Biochemist: The target is a DUF3291 domain-containing protein from Pseudonocardiaceae: MHTNPARAAASLSSRVWFPWQPGPEAATDGAVVVSLTDFTMHSLRSLPGIARTGWRLGLGWYAVPGAVGVHLWTDPLRRKVGSLSVWTDVRAMRRWVGLPLHVATMRRYRTSGSVRSTTWQAERFDQEAALAEATRILDGGQRGR

The starting minibinder is: DFDFDFLFGDEDDFLESFFAENPGMSPDDRIIFMMLFAALRREFLENGELSPETRRLMREIIELFEEEFRRER

Modelled complex:
């Protein structure tokens, strides 16, 4: 049984998921809103700074209202960084996006690349299911390009 | 907490030396660098060797982080 070279190449990944950083609602077992952010950098030169900034924002996640938690991630081979964040509701997510700290972060890097976001709802928080769906979206986007 | 035992192995000497040469490097920067390095090493373990692209990427990331740490001093 031979592995298809194109499929094997598509499965090769430098994608790194950083550890889960829980928010105040980490114990939720109810419905959640999940947000996947995919930022494609123009240059890997941006990676250390973006990663540091994102990691430090994540360290404060325990105090973000409505936050269940977050995984940061990067795929250096494809010049990508991003996050998978989970929220009790869309209003909490939108409040976070609009906070001055987050706005300043987006402003700092707005010319360093482009962002794509995907949001979905789940009837119950399931971290493994959220990661699986995020992986499907990220892998499917790579194929569609 | 993330279990860093996964990161230990043949790479421990490199990481220890790298961090010793960059003492101003914050704990956050060390964690980020270790996780990136581990992901690239994992490709080696899954494929039996690093691809030319991955080796070039590892070198580039090392240099970028060294440059960034120098600016943080």
């Amino acid at each position: 049984m031979h592995t298809n070279p194109a499929r094997a190449a598509a499965s090769l990944s430098s994608r790194v998921w950083f550890p889960w950083q829980p928010g105040p609602e980490a114990a939720t077992d109810g419905a959640v809103v999940v947000s996947l952010t995919d930022f494609t950098m123009h240059s890997l030169r941006s990676l250390p700074g973006i990663a540091r900034t994102g990691w430090r924002l994540g360290l404060g996640w325990y105090a973000v209202p409505g936050a269940v938690g977050v995984h940061l991630w990067t795929d250096p081979l494809r010049r990508k960084v991003g996050s998978l964040s989970v929220w009790t509701d869309v209003r909490a997510m939108r409040r976070w996006v609009g906070l001055p700290l987050h706005v300043a972060t987006m402003r700092r890097y707005r010319t360093s690349g482009s962002v794509r976001s995907t949001t979905w709802q789940a009837e119950r928080f399931d971290q493994e299911a959220a990661l699986a769906e995020a992986t499907r979206i990220l892998d499917g986007g790579q194929r569609g390009r | 907490d993330f279990d860093f035992d996964f990161l230990f192995g043949d790479e421990d000497d490199f990481l220890e030396s790298f961090f010793a040469e960059n003492p101003g490097m914050s704990p956050d920067d060390r964690i980020i660098f270790m996780m990136l390095f581990a992901a690239l090493r994992r490709e080696f373990l899954e494929n039996g060797e690093l691809s030319p692209e991955t080796r070039r990427l590892m070198r580039e990331i090392i240099e970028l982080f060294e440059e960034e740490f120098r600016r943080e001093r």

Structural biologist: Every structure and binding outcome here is predicted, with nothing measured experimentally.

Biochemist: What happens with D28->V, L64->Q and F65->M in the binder?

Structural biologist: Computed binding drops sharply, and the mutant cannot be placed reliably. In the parent, D28 hydrogen-bonds to target W55 and pairs with target R56, while L64 and F65 cover target L44, R45 and P48. Losing charge or hydrophobic packing could each matter.

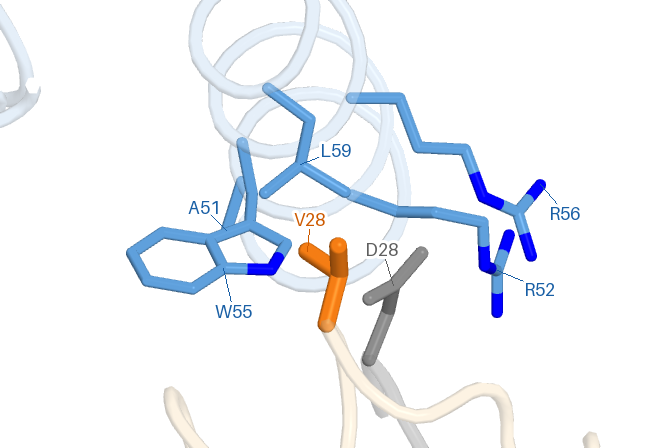
D28->V on the parent's pose near target W55 and R56, with the old side chain gray, the new orange and target residues blue. Dashes in these pictures mark polar contacts in a single prediction; only those that persist from model to model count as bonds in the text.

Biochemist: And L40->F with E72->D?

Structural biologist: Computed binding goes up, making this the parent. Neither new residue holds a steady contact: L40's brush with target S14 and E72's salt bridge to target R52 both disappear. Binder F69 now leans on that arginine, but the gain has no clear explanation.

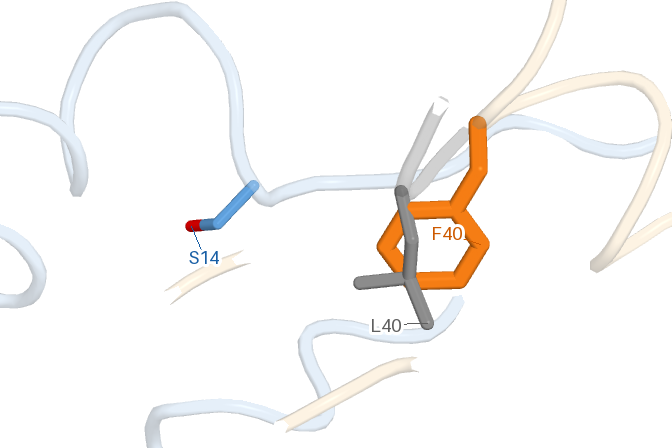
L40->F with target S14.

Biochemist: How about D28->Q, D29->E and E43->Q?

Structural biologist: The model finds binding far less likely, with no dependable pose. The parent's aspartates pair with target R56 and R52, whereas E43 only grazes target S13. Neutralizing one aspartate and lengthening the other may disrupt that pairing.

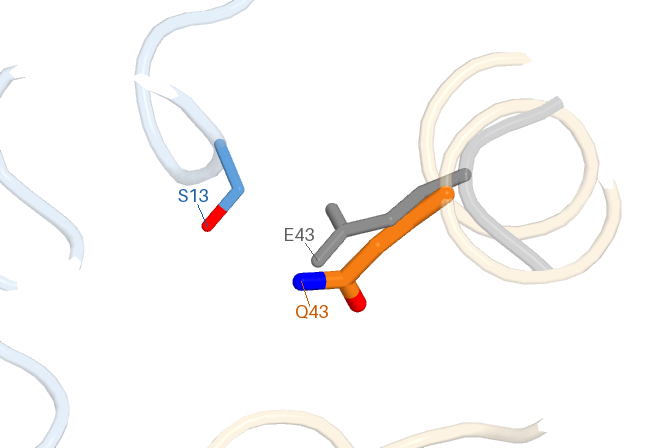
E43->Q on the parent's pose, beside target S13.

Biochemist: What does M34->R do?

Structural biologist: Predicted binding goes down. Neither side chain in this third-helix position steadily touches the target, so contacts offer no explanation.

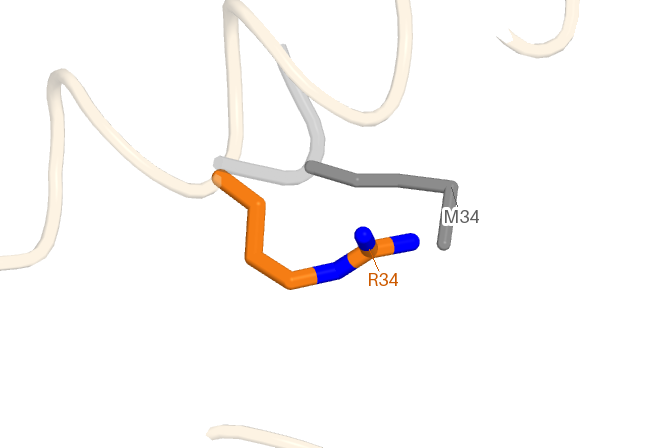
M34->R, with no target residue close enough to show.

Biochemist: And L36->I, in the same helix?

Structural biologist: It is less likely to bind, by the model. The side chain moves from target F18 to L47, and binder A39 leaves target V16, although binder D72 gains a salt bridge to target R52. Branching near the backbone may fit less well in this parent.

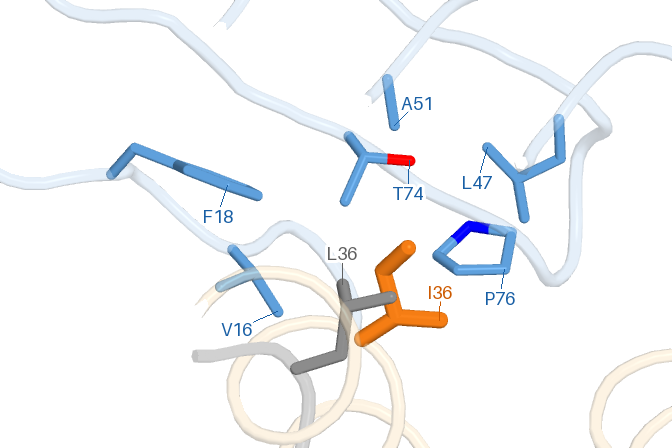
L36->I among target V16, F18, L47 and T74.

Biochemist: What about L57->W in the fourth helix?

Structural biologist: Computed binding falls steeply, leaving no trustworthy pose. Leucine nestles against target P76 and L77, where a rigid indole is probably too large.

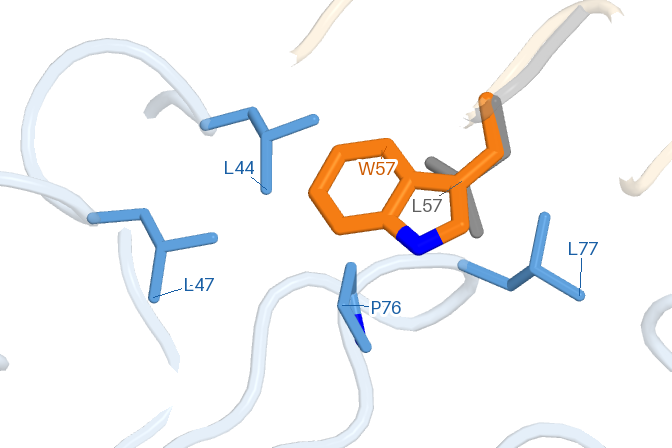
L57->W on the parent's pose, near target P76 and L77.

Biochemist: Suppose we combine M35->L, L36->I and R56->A?

Structural biologist: Computed binding rises, and all three carry forward. L35 keeps methionine's contacts with target F18 and P19 but loses W55. I36 retains target F18 and adds T74, while binder position 56 has no steady contact either way. Since I36 alone does worse, its effect may depend on its neighbors, or the other substitutions may outweigh it.

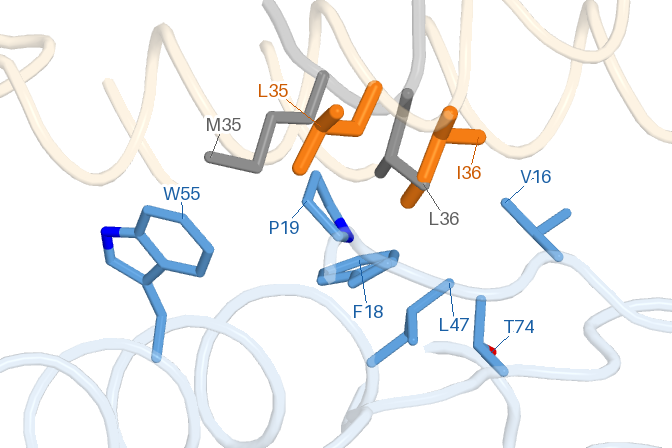
M35->L and L36->I near target F18, P19, W55 and T74.

Biochemist: How does I32->L fare?

Structural biologist: The modelled likelihood of binding goes down. Leucine keeps target F18, R52 and W55 but loses A51. The binder shifts, breaking D28's salt bridge to target R56 and L57's contact with target P76. Isoleucine's shape apparently suits this spot better.

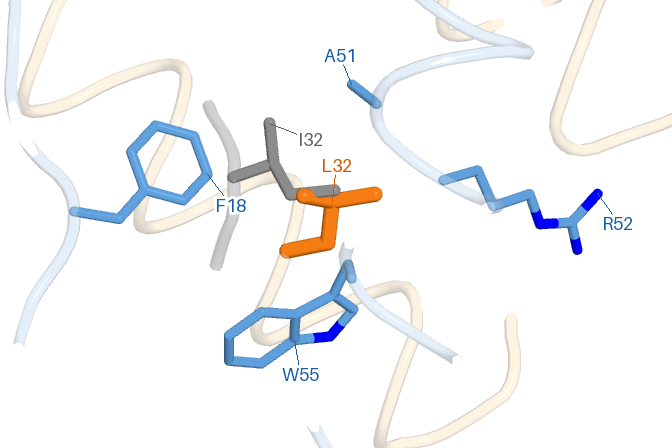
I32->L among target F18, A51, R52 and W55.

Biochemist: And I36->M?

Structural biologist: Predicted binding goes down a long way. Isoleucine sits against target F18 and T74, but methionine merely skims F18. The pose moves, and binder I32 loses F18 too. A flexible, unbranched chain may support this patch poorly.

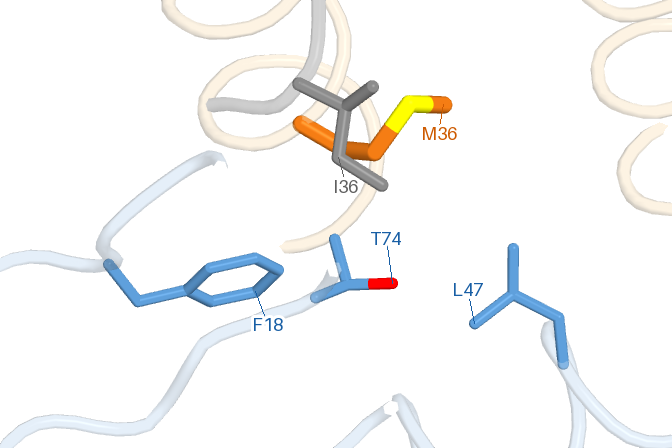
I36->M near target F18, L47 and T74.

Biochemist: What comes of F40->L with N47->F?

Structural biologist: This mutant is much less likely to bind, by the model. Position 40 still lacks a steady contact, and position 47 still only brushes target R7. Yet the binder moves, and D28 and D29 lose their salt bridges to target R56 and R52. The damage seems indirect, and either substitution could be responsible.

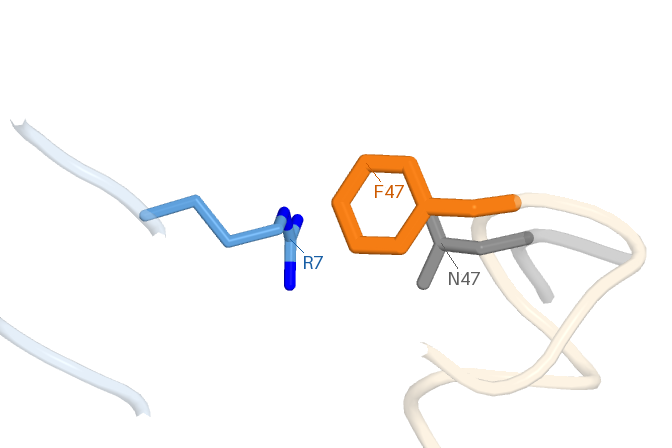
N47->F near target R7, with the parent laid onto the mutant's pose.

Biochemist: What about L64->G?

Structural biologist: Computed binding goes up, and this becomes the parent. Leucine rests on target L44 and R45, while glycine hardly reaches R45 and P48. The binder resettles, bringing L35 onto target V16, I36 onto target L47 and A39 onto target P76, and giving up contacts with target P19, T74 and R56. Glycine usually destabilizes helices, but removing bulk may allow a better seating here.

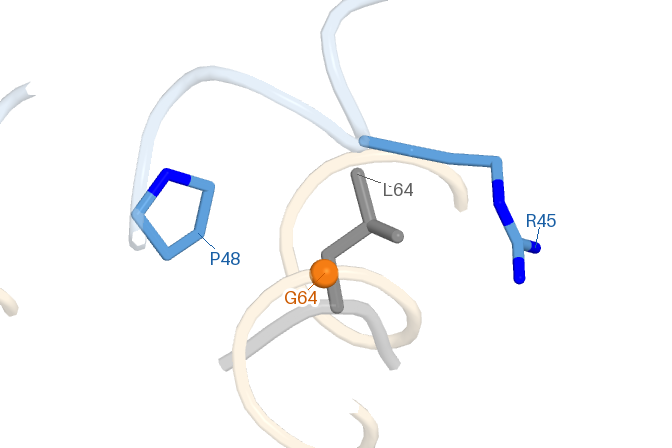
L64->G near target R45 and P48, with the parent laid onto the mutant's pose.

Biochemist: And E46->Q with G64->S?

Structural biologist: Binding becomes far less likely in the model. Position 46 leaves target L12 and just grazes A9. Serine presses against target R45 and P48, while nearby binder E60, E63 and E68 lose contacts with target R79, R45 and R52, respectively. Even serine may crowd the helix, though its effect isn't isolated.

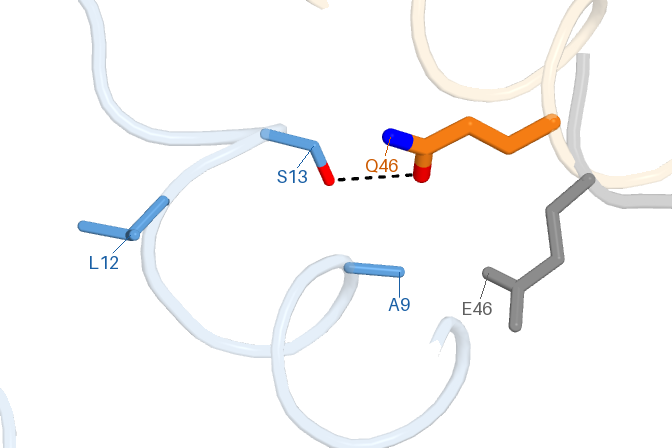
E46->Q near target A9, L12 and S13.

Biochemist: What does A38->R do?

Structural biologist: Computed binding drops substantially. Alanine lightly touches target V16, and arginine finds no steady partner. Binder R42 gains a hydrogen bond to the backbone of target R15, so contacts explain little. Extra positive charge may be unwelcome near this arginine-rich target.

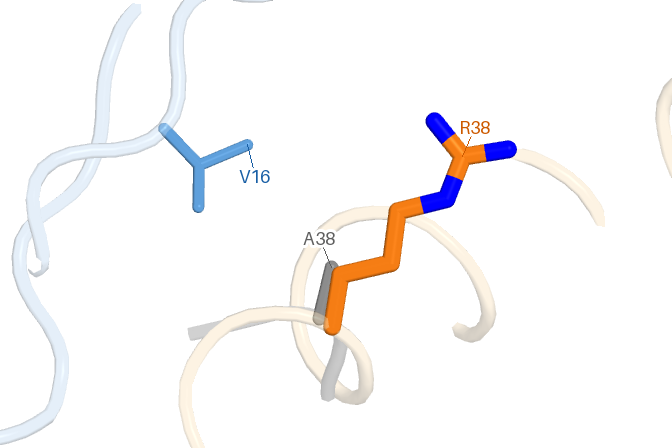
A38->R beside target V16.

Biochemist: And next door, A39->P?

Structural biologist: Predicted binding is about the same, so alanine stays. Proline keeps target P76 and adds S14 and V16, but its tendency to strain a helix may offset that packing.

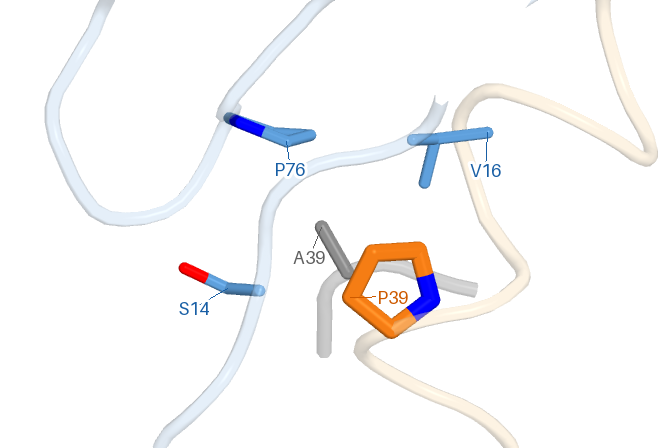
A39->P among target S14, V16 and P76.

Biochemist: How about E49->Q, T54->S and R71->K?

Structural biologist: Computed binding holds roughly level, and the parent stays. Loop position 49 remains without a steady partner, position 54 still skims target L77, and lysine, like arginine, leaves a positive charge near target R108.

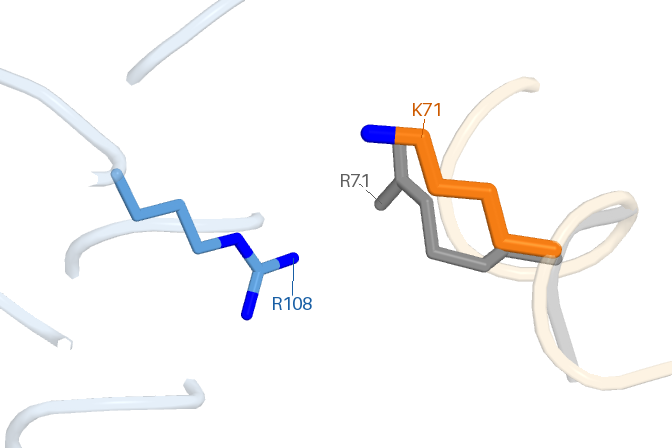
R71->K beside target R108.

Biochemist: And F40->A, L57->I and E60->I?

Structural biologist: The model makes binding much less likely and settles on no reliable pose. In this parent, F40 covers target P76 and L77, and L57 covers target L44 and L77. E60 hydrogen-bonds to the backbone of target L44 and pairs with target R79. Isoleucine can make neither polar interaction and alanine lacks the ring's reach, but blame can't be apportioned.

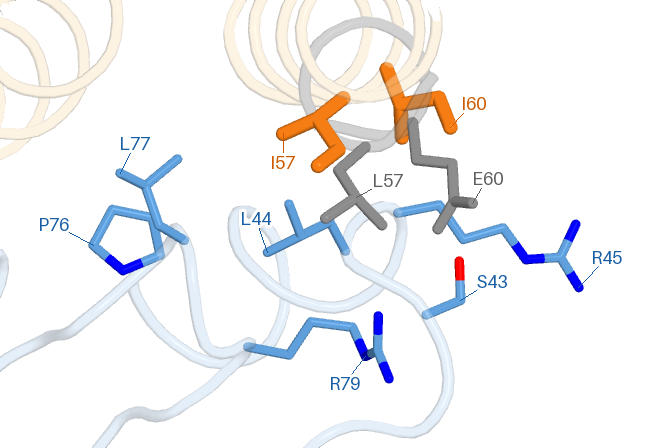
E60->I and L57->I on the parent's pose, near target L44, L77 and R79.

Biochemist: Which design comes out best overall?

Structural biologist: The one carrying M35->L, L36->I, L40->F, R56->A, L64->G and E72->D. It has a confidently modelled interface and is predicted to be far more likely to bind than the start: DFDFDFLFGDEDDFLESFFAENPGMSPDDRIIFMLIFAAFRREFLENGELSPETRALMREIIEGFEEEFRRDR

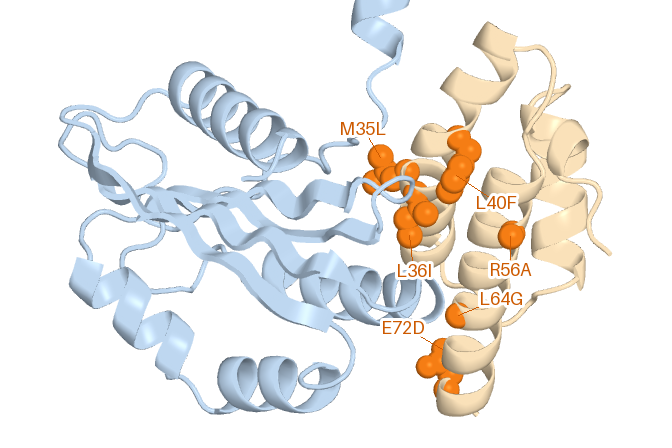
The final complex, with the target pale blue, the binder pale orange and side chains differing from the start as orange spheres.

Biochemist: So what does this target want from a binder?

Structural biologist: The predictions favor closely fitted hydrophobic side chains on the third and fourth helices. Binder I31 and I32 meet target W55, L35 meets target V16 and F18, and I36 meets target L47. Binder A39, F40 and L57 cover target P76 and L77, while I61 and F65 lie against target P48. Glycine is favored over leucine at 64.

Around that core, the modelled interface pairs acids with arginines: binder D29, E68 and D72 with target R52, E63 and E67 with target R45, and E60 with target R79. Binder D28 hydrogen-bonds to target W55, and binder R42 to the backbone of target S11 and S13.

In the binder, the predictions argue against leucine at 32, methionine at 36, tryptophan at 57 and arginine at 34 or 38. Replacing D28, F40 or E60, or enlarging G64, also looks risky, though that evidence comes only from combined substitutions.